Target, the polyisoprenoid-binding protein YceI from Alphaproteobacteria: MMKRLTAAALLFAAPPAHAADAPSWDVDPEASRVGFVAEQSGSPVPGEFTAFDASIAFDRDAPDAGRVDVEIEIASVDAGSAERDDTITSEQLFHAEKHPTARFVADDFTHKDGKRYVAHGELTMRGQTHPVDLPFTLAVTRRDATLKAVAEGTVTVKRLRWGIGQGVWRNTGMVPNEVDIEIRIVATRPAGD

Starting design, a 63-residue minibinder: MSDYLKKKLEELAKEFGAILTKYAAEVYIEEYSEELENPSDETVDAIVEKMIESMTLYKKFQQ

The predicted pose of the binder on its target:
């Protein structure tokens, strides 16, 4: 399985003047993960998206200048079988033919304490956009001339707000409305000596 | 509920299982309950067709 960072990141639109002050990070797609856990009849159904494009500008000392823009290819879903993947991308769930990407954009961050932050963003899935607050931890370490950042977060969303579940999928008795989204982003930048 | 609809639901329950059929019926029949107490056989067939399509996809998701 190969995680991909699309070439669109090379021509990222110019940010607002103040947001351009936060440093950009080079995301390592092989070390990063965009995952989820749904449930069916009491049993977890984990999955992940193996192709996504993440553009990240963030400074721990100035979180209000941070920006993230993550675009996820829905067709890259891996939920453990071709039958599950086909179902997840189908018209009654993500409808990937019409809505090929999900996107999370945030430019408003709260530092809680220590390594804990919250990204106040908007999540677009299946053509619908809703606010989502994504709590995450951020650890930054230095090895020689390289800074390495690891961001990890989990948020529960109600899938039906995005229309992810048509027909029988609107009944939450077997597959609940609540789905956990699990994020791990590993990124590097020069230390800037 | 019409006898024709009851018969069709019994057939679906045999094919797809009672629990999944009940869940689909709650979605598709409740949405059409305003159409009427005595749906035509044509209306019943349309409901059943939608139920079959959705339940077939749902079964592909099961482990």
């Amino acid at each position: 399985m190969m995680k991909r960072l699309t070439a669109a990141a090379l021509l990222f639109a110019a940010p607002p003047a103040h947001a351009a002050d936060a440093p950009s990070w080079d995301v390592d797609p092989e070390a990063s993960r965009v995952g989820f856990v749904a449930e069916q009849s009491g049993s977890p159904v984990p999955g992940e998206f193996t192709a996504f494009d993440a553009s990240i500008a963030f400074d721990r000392d100035a979180p209000d200048a941070g920006r993230v823009d993550v675009e996820i290819e829905i067709a890259s879903v891996d939920a453990g079988s071709a039958e599950r993947d086909d179902t997840i991308t189908s018209e009654q769930l993500f409808h990937a033919e019409k809505h090929p990407t999900a996107r999370f954009v945030a430019d408003d961050f709260t530092h809680k304490d220590g390594k804990r932050y919250v990204a106040h963003g908007e999540l677009t899935m299946r053509g619908q956009t809703h606010p989502v607050d994504l709590p995450f931890t951020l650890a930054v370490t230095r090895r020689d001339a390289t800074l390495k950042a690891v961001a990890e977060g989990t948020v529960t969303v109600k899938r039906l707000r995005w229309g992810i579940g048509q027909g029988v999928w609107r009944n939450t008795g077997m597959v609940p409305n609540e789905v956990d989204i699990e994020i791990r982003i590993v990124a590097t930048r020069p230390a800037g000596d | 509920m019409s006898d024709y609809l009851k018969k069709k639901l019994e057939e679906l329950a045999k094919e797809f299982g009672a629990i999944l059929t009940k869940y689909a019926a709650e979605v598709y029949i409740e949405e059409y309950s305003e159409e009427l107490e005595n749906p035509s056989d044509e209306t019943v067939d349309a409901i059943v067709e939608k139920m079959i399509e959705s339940m077939t996809l749902y079964k592909k998701f099961q482990q």

All structures and reported effects came from computation, not measurement.

The site comprised the target segment from Gly167 to Val175, a neighbouring stretch from Arg84 to Gln92, and the strand residue Gln40. Binder helix 2 lay along the first of these. Its Tyr23 rested against target Asn171, Gly173 and Met174, Ala24 against Val168, Val27 against Gly167, Arg170 and Asn171, and Tyr28 against Gly167, while its Glu26 and Glu31 made polar contacts. Binder helix 3 spanned both stretches through Ser54, Leu57, Tyr58 and Phe61.

Each step was made from the baseline, meaning the best design up to that point, and compared with it.

## Step 1: Q62M

Q62M was evaluated, and this binder was predicted to bind about as strongly as the baseline. Gln62, at the end of binder helix 3, only grazed target Gln40, whereas methionine settled against it. The closer contact brought no evident benefit, and the starting design remained the baseline.

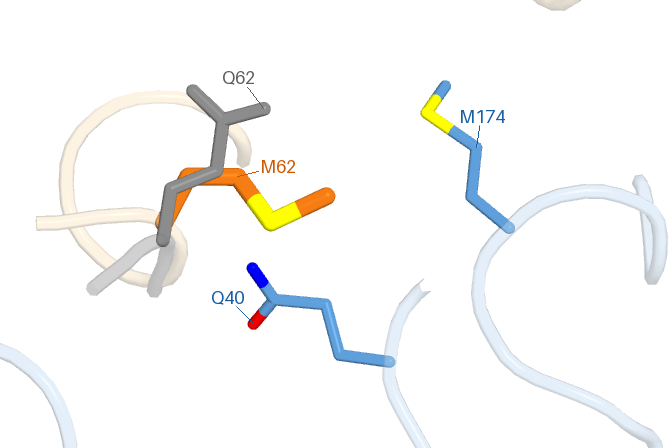
Q62M near target Gln40 and Met174, with the old side chain in gray, the new one in orange and target residues in blue. Only one of the repeated predictions is pictured each time, with dashes for its possible hydrogen bonds; the text goes by what most predictions agree on, which may be fewer bonds.

## Step 2: Y23L, E31D, Q62N, Q63W

With Y23L, E31D, Q62N and Q63W, binding was expected to decrease relative to the baseline. The variant could not be placed reliably on the target, so its contacts were unknown. Leucine removed the ring lying against target Asn171, Gly173 and Met174, and the shorter aspartate may have fallen short of target Arg170, the salt-bridge partner of Glu31. Binder Gln62 and Gln63 had only brushed target Gln40 and Arg84, respectively. No individual substitution could be blamed, and none was kept.

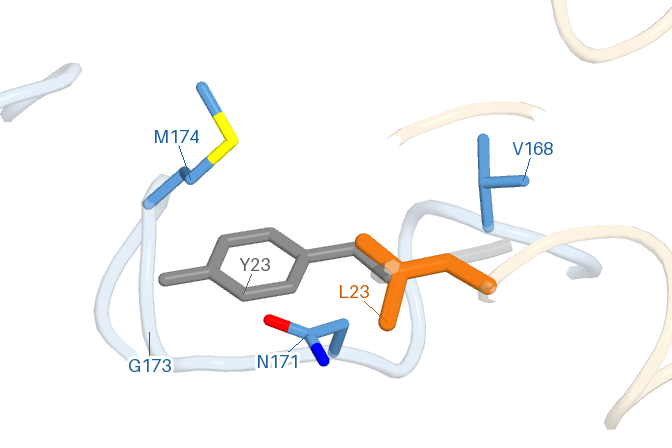
Y23L with target Val168, Asn171, Gly173 and Met174.

## Step 3: Y23K, A24V, S54E, Q62L

Judged against the baseline, the predicted hold of the variant carrying Y23K, A24V, S54E and Q62L was looser. No dependable binding arrangement emerged. The set replaced the aromatic binder Tyr23 with a flexible, charged residue and enlarged Ala24 and Ser54, both of which had touched target Val168. Lost packing and crowding were both plausible causes, and the set was discarded.

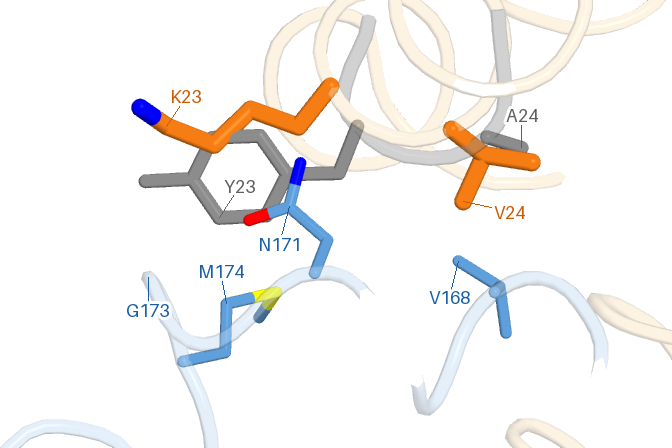
Y23K and A24V, laid onto the earlier design's pose, with target Val168, Asn171, Gly173 and Met174.

## Step 4: A24L

Against the baseline, A24L lost on predicted affinity. The methyl group of Ala24, in binder helix 2, had sat against target Val168, while the leucine variant's position on the target was uncertain. Although leucine is chemically a good partner for valine, there was probably too little room for it. Alanine was retained.

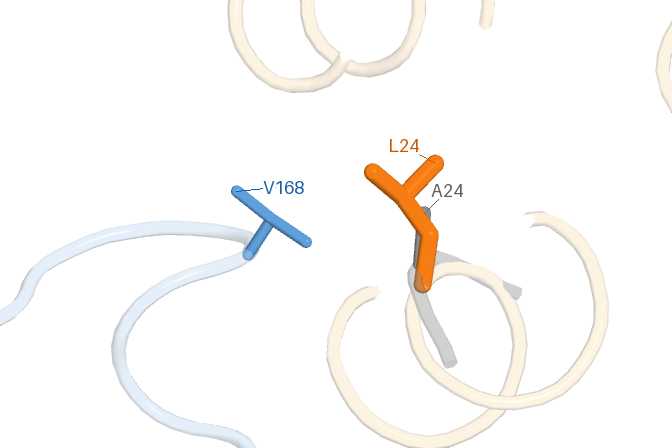
A24L beside target Val168.

## Step 5: S54L

In the predictions, S54L looked like a worse binder than the baseline. Ser54, in binder helix 3, had nestled against target Val168 and hydrogen-bonded to its backbone and to target Gln92. Leucine is bulkier and has no hydroxyl to make those bonds. Either feature could have mattered, but the modelled complex was too uncertain to tell, and serine stayed.

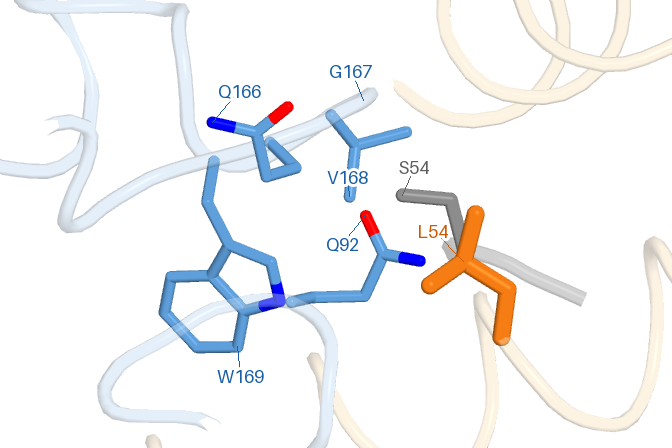
S54L with target Gln92, Gly167, Val168 and Trp169.

## Step 6: Y23K, S54E, Y58F, Q62L

Binding was computed for Y23K, S54E, Y58F and Q62L, which together hurt it. Phenylalanine preserved the ring with which binder Tyr58 had met target Val168, Trp169, Met174 and Val175, but the set removed the Tyr23 ring and the Ser54 hydroxyl. With no trustworthy geometry and several changes at once, the cause remained unresolved. The baseline was unchanged.

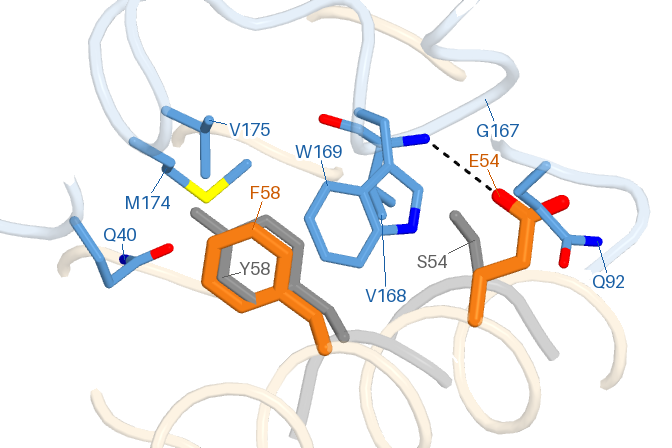
Y58F and S54E with target Gln92, Val168, Trp169, Met174 and Val175.

## Step 7: S54E

S54E was evaluated alone, and this binder was predicted to bind more weakly than the baseline. Its contacts could not be assigned. Glutamate is polar, but it is longer than serine and, when charged, cannot donate a hydrogen bond. Polarity alone therefore seemed insufficient between target Gln92 and Val168, and the substitution was dropped.

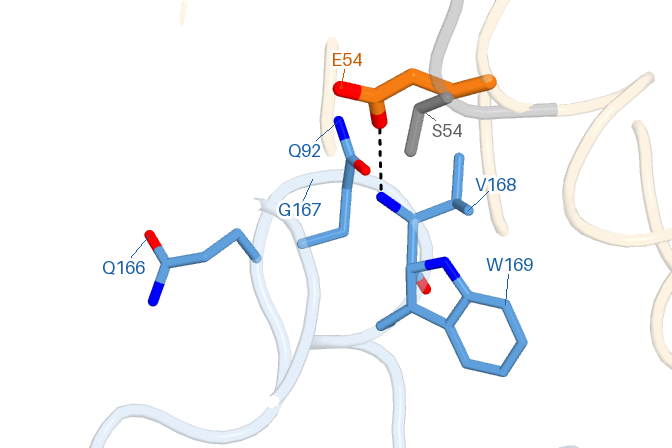
S54E with target Gln92, Gly167, Val168 and Trp169.

## Step 8: Q62R

Once Q62R was introduced, binding was expected to decrease relative to the baseline. Binder Gln62 had made only glancing contact with target Gln40, and the variant had no well-defined placement, so the contacts did not explain the loss. Repulsion from target Arg84, near the binder's C-terminus, was one possibility. Arginine was not adopted.

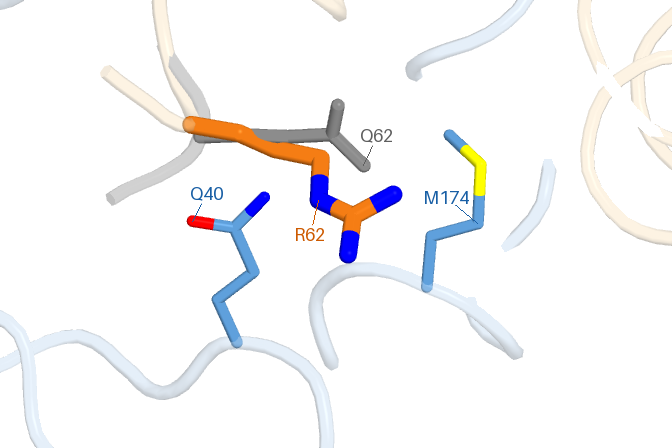
Q62R near target Gln40 and Met174.

## Step 9: A24Q, E26D, E31A, Y58L

Compared with the baseline, the variant bearing A24Q, E26D, E31A and Y58L had a looser modelled hold on the target. Its binding mode was unclear, although alanine could not have kept the salt bridge to target Arg170. The other substitutions added bulk beside target Val168, shortened a hydrogen-bond partner of Asn171 and removed a ring next to Trp169. Any of these could have contributed, and all were set aside.

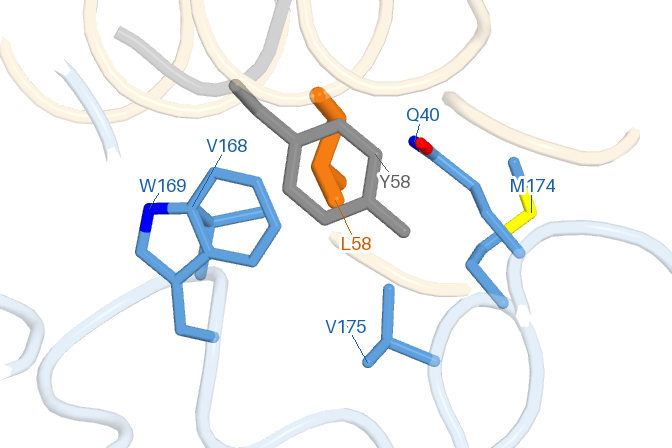
Y58L with target Gln40, Val168, Trp169, Met174 and Val175.

## Step 10: E26Y

E26Y lost to the baseline on computed affinity. Glu26, in binder helix 2, had formed a hydrogen bond with target Asn171. A carboxylate readily accepts such a bond from an amide, and a rigid phenol probably could not reproduce the geometry, though no reliable complex was available to confirm this. Glutamate was kept.

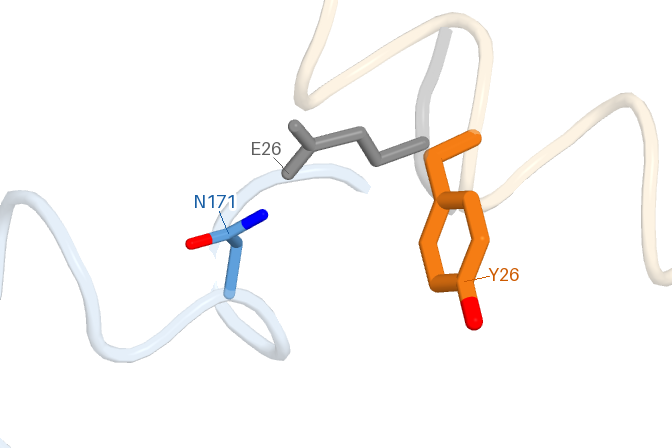
E26Y beside target Asn171.

## Step 11: S54T

As modelled, S54T looked like a poorer binder than the baseline. How it sat on the target could not be established. Threonine keeps the hydroxyl and adds only a methyl group, so the result suggested that even a small branch disturbed the fit of binder position 54 against target Gln92 and Val168. Serine again remained.

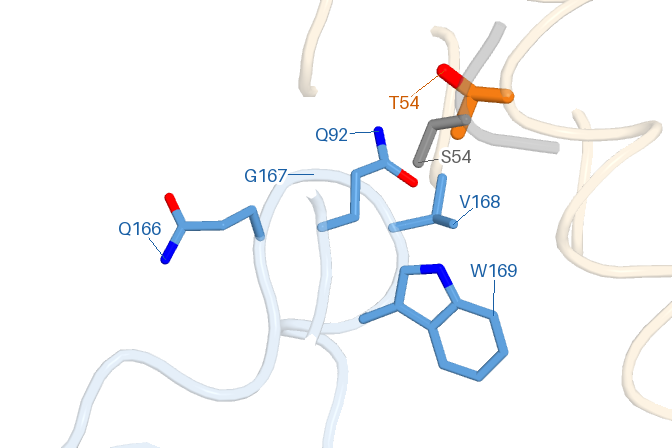
S54T with target Gln92, Gly167, Val168 and Trp169.

## Step 12: A24V

Binding was evaluated for A24V, which was predicted to hurt it. The variant yielded no credible arrangement with the target and was not kept. Valine is smaller than leucine, but it branches next to the backbone and favors helices less than alanine does. Crowding against target Val168 was the simplest inference covering both this result and that for A24L.

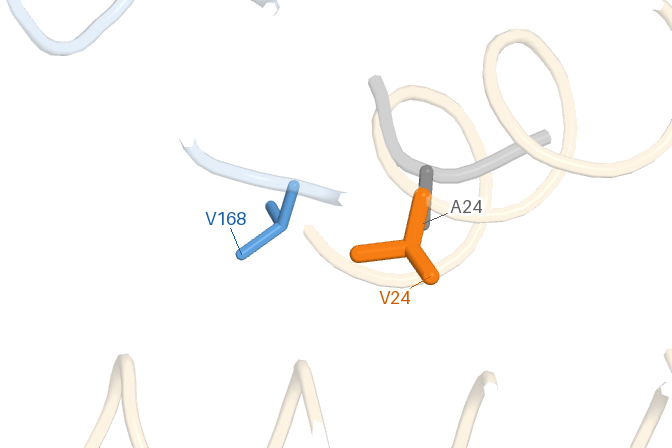
A24V beside target Val168.

## Step 13: Y28K

Y28K was evaluated, and the resulting binder was expected to bind more weakly than the baseline. Tyr28, in binder helix 2, had lain against target Gly167. Glycine leaves its backbone exposed, and a flat ring may have covered it better than a mobile, charged chain. The lysine's own contacts were indeterminate, and tyrosine was retained.

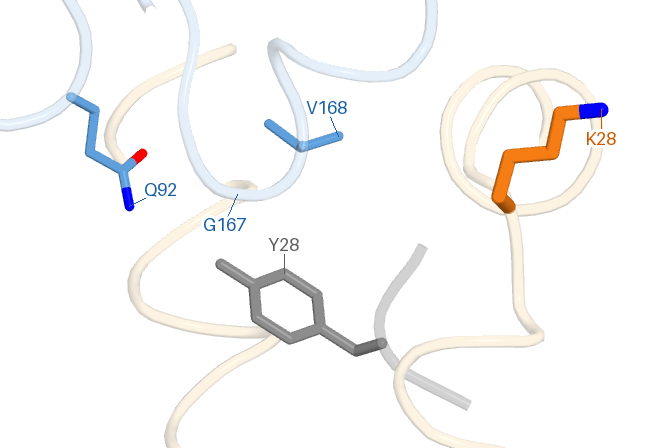
Y28K, laid onto the earlier design's pose, with target Gln92, Gly167 and Val168.

## Step 14: E37K

With E37K in place, binding was expected to increase greatly relative to the baseline. Position 37 lay in a binder loop, and neither glutamate nor lysine made lasting contact with the target, so the contacts did not explain the gain. The charge reversal may have altered long-range electrostatics or the loop's preferred shape. The E37K variant became the baseline.

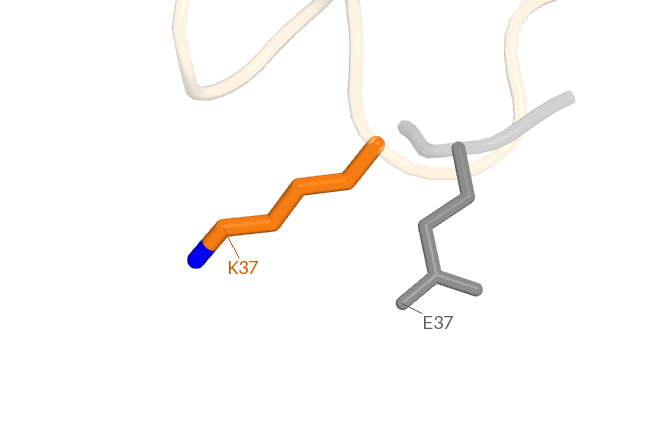
E37K, with no target residue close enough to be drawn.

## Step 15: Y58M

Judged against the new baseline, the Y58M variant's predicted hold on the target was firmer. Methionine, in binder helix 3, met the same hydrophobic target residues as tyrosine: Val168, Trp169, Met174 and Val175. In addition, binder Leu20 now reached target Met174, and binder Phe61 reached Val175. The slimmer, flexible side chain may have let its neighbours settle closer. Y58M was carried forward with E37K.

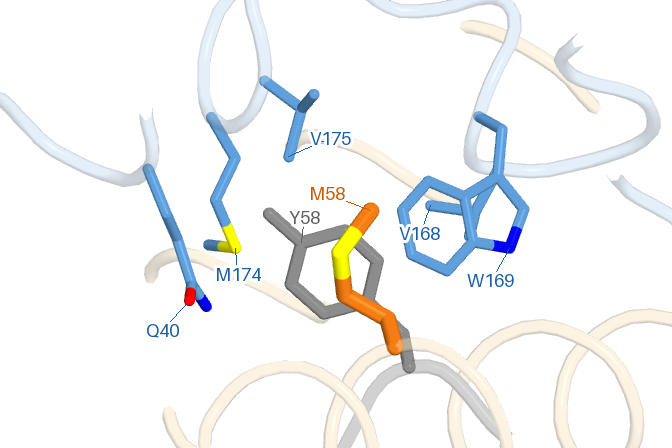
Y58M with target Gln40, Val168, Trp169, Met174 and Val175.

## Step 16: Y28F, S54E, L57R, Q62L

Against the baseline, the combination of Y28F, S54E, L57R and Q62L lost heavily on predicted affinity. Binder Glu54 kept the hydrogen bonds to target Gln92 and the Val168 backbone, but Arg57 only skimmed target Thr87, Ser90 and Gln92, where leucine had rested on Gln92. Binder residue 28 shifted from target Gly167 to Val168, and residue 62 from Gln40 to Met174 and Val175.

Along binder helix 2, Tyr23 lost its backbone hydrogen bond to target Asn171, Val27 exchanged Asn171 for Gly167, and Glu31 lost its salt bridge with Arg170. This pattern suggested that the binder had been displaced, although no single substitution could be held responsible. None was kept.

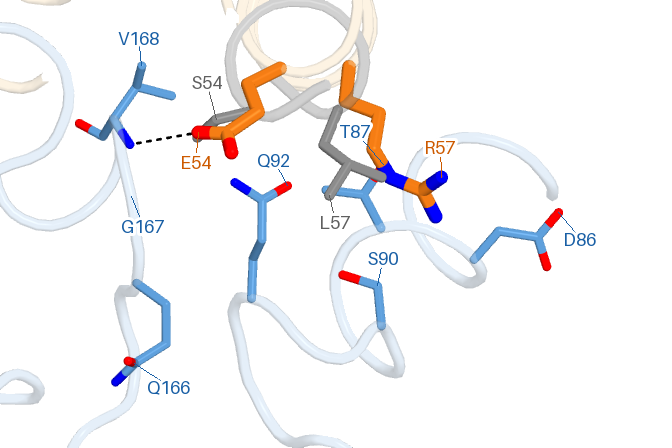
S54E and L57R with target Thr87, Ser90, Gln92, Gly167 and Val168.

## Step 17: K7E, T21V, L57N, Q62M

The variant with K7E, T21V, L57N and Q62M looked, by prediction, like a better binder than the baseline. Where binder Leu57 had leaned on target Gln92, asparagine formed a backbone hydrogen bond with Thr87 and hydrogen bonds with Ser90 and Trp169. A short amide plausibly suited these polar groups. Binder Met62 kept the contact with target Gln40 and added Met174. Binder Val27 gained target Gly167, while Met58 lost Val175.

Positions 7 and 21, in binder helices 1 and 2, had no persistent target contact before or after. The new hydrogen bonds offered an explanation, but their contribution was not isolated. All four substitutions entered the baseline.

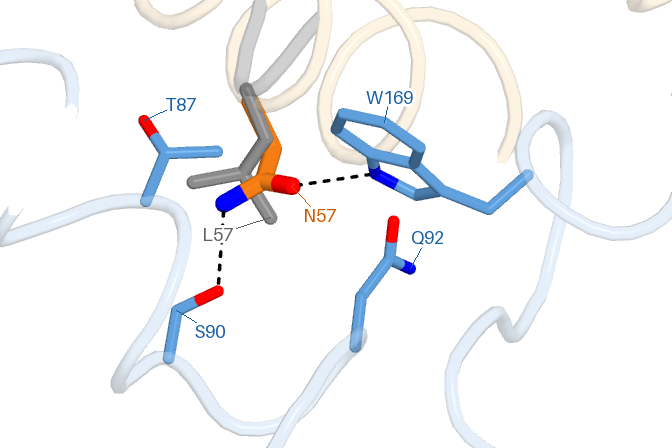
L57N with target Thr87, Ser90, Gln92 and Trp169.

## Step 18: F61L

Binding was evaluated for F61L, which was predicted to weaken it. Phe61, in binder helix 3, had been surrounded by target Gln40, Val45, Arg84, Thr87, Ile88, Trp169 and Val175. Leucine kept Gln40, Arg84 and Trp169, together with the backbone hydrogen bond to Arg84, but lost the rest. It apparently underfilled the pocket, and new packing between binder Asn57 and target Trp169 did not compensate. Phenylalanine was retained.

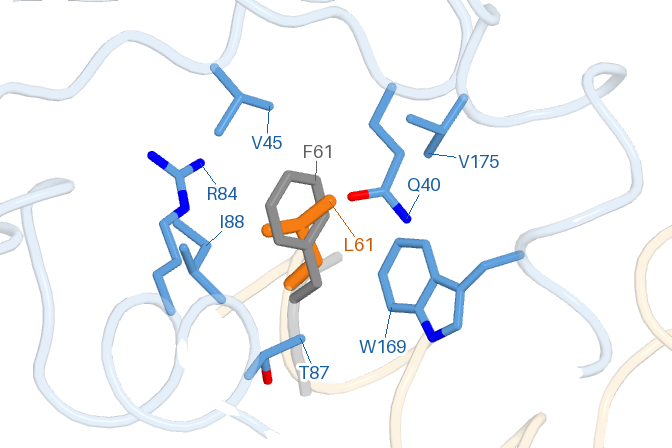
F61L with target Gln40, Val45, Arg84, Thr87, Ile88, Trp169 and Val175.

## Final design and target preferences

The best design was that of step 17: MSDYLKEKLEELAKEFGAILVKYAAEVYIEEYSEELKNPSDETVDAIVEKMIESMTNMKKFMQ

It carried K7E, T21V, E37K, L57N, Y58M and Q62M. Its interface was modelled with confidence, and it was predicted to bind far better than the starting design.

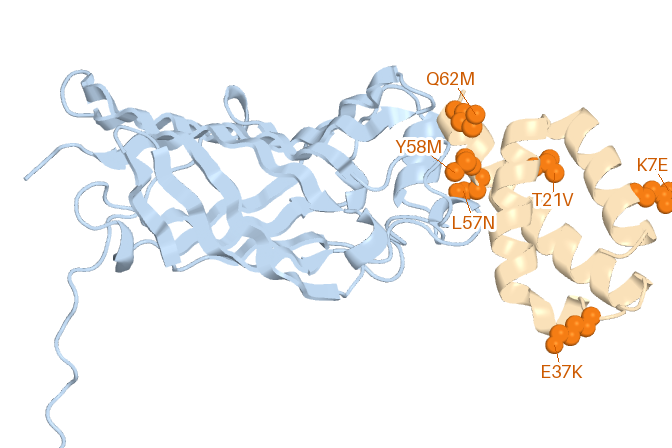
The whole final complex, with the target in pale blue, the binder in pale orange and the side chains that differ from the start as orange spheres.

The predictions favored a binder whose helix 3 combined hydrophobic packing with short polar side chains. Phenylalanine was preferred to leucine at position 61, in the pocket around target Ile88 and Trp169, and methionine to tyrosine at 58, against target Val168 and Met174. Serine at 54 outperformed leucine, glutamate and even threonine. Binder Asn57 and Met62 were favored only as part of a group, and Met62 alone had been neutral in the starting design.

On binder helix 2, the predictions favored a small alanine at 24 against target Val168, glutamate at 26 for Asn171, and tyrosine at 28 over Gly167. Binder Tyr23, Val27 and the salt-bridging Glu31 also carried the interface, though none was varied alone. Away from the site, lysine at binder position 37 was strongly preferred to glutamate, for reasons the contacts did not reveal.

The predictions argued against added bulk at binder positions 24 and 54, tyrosine at 26, lysine at 28, arginine at 62, and giving up the aromatic ring at 61.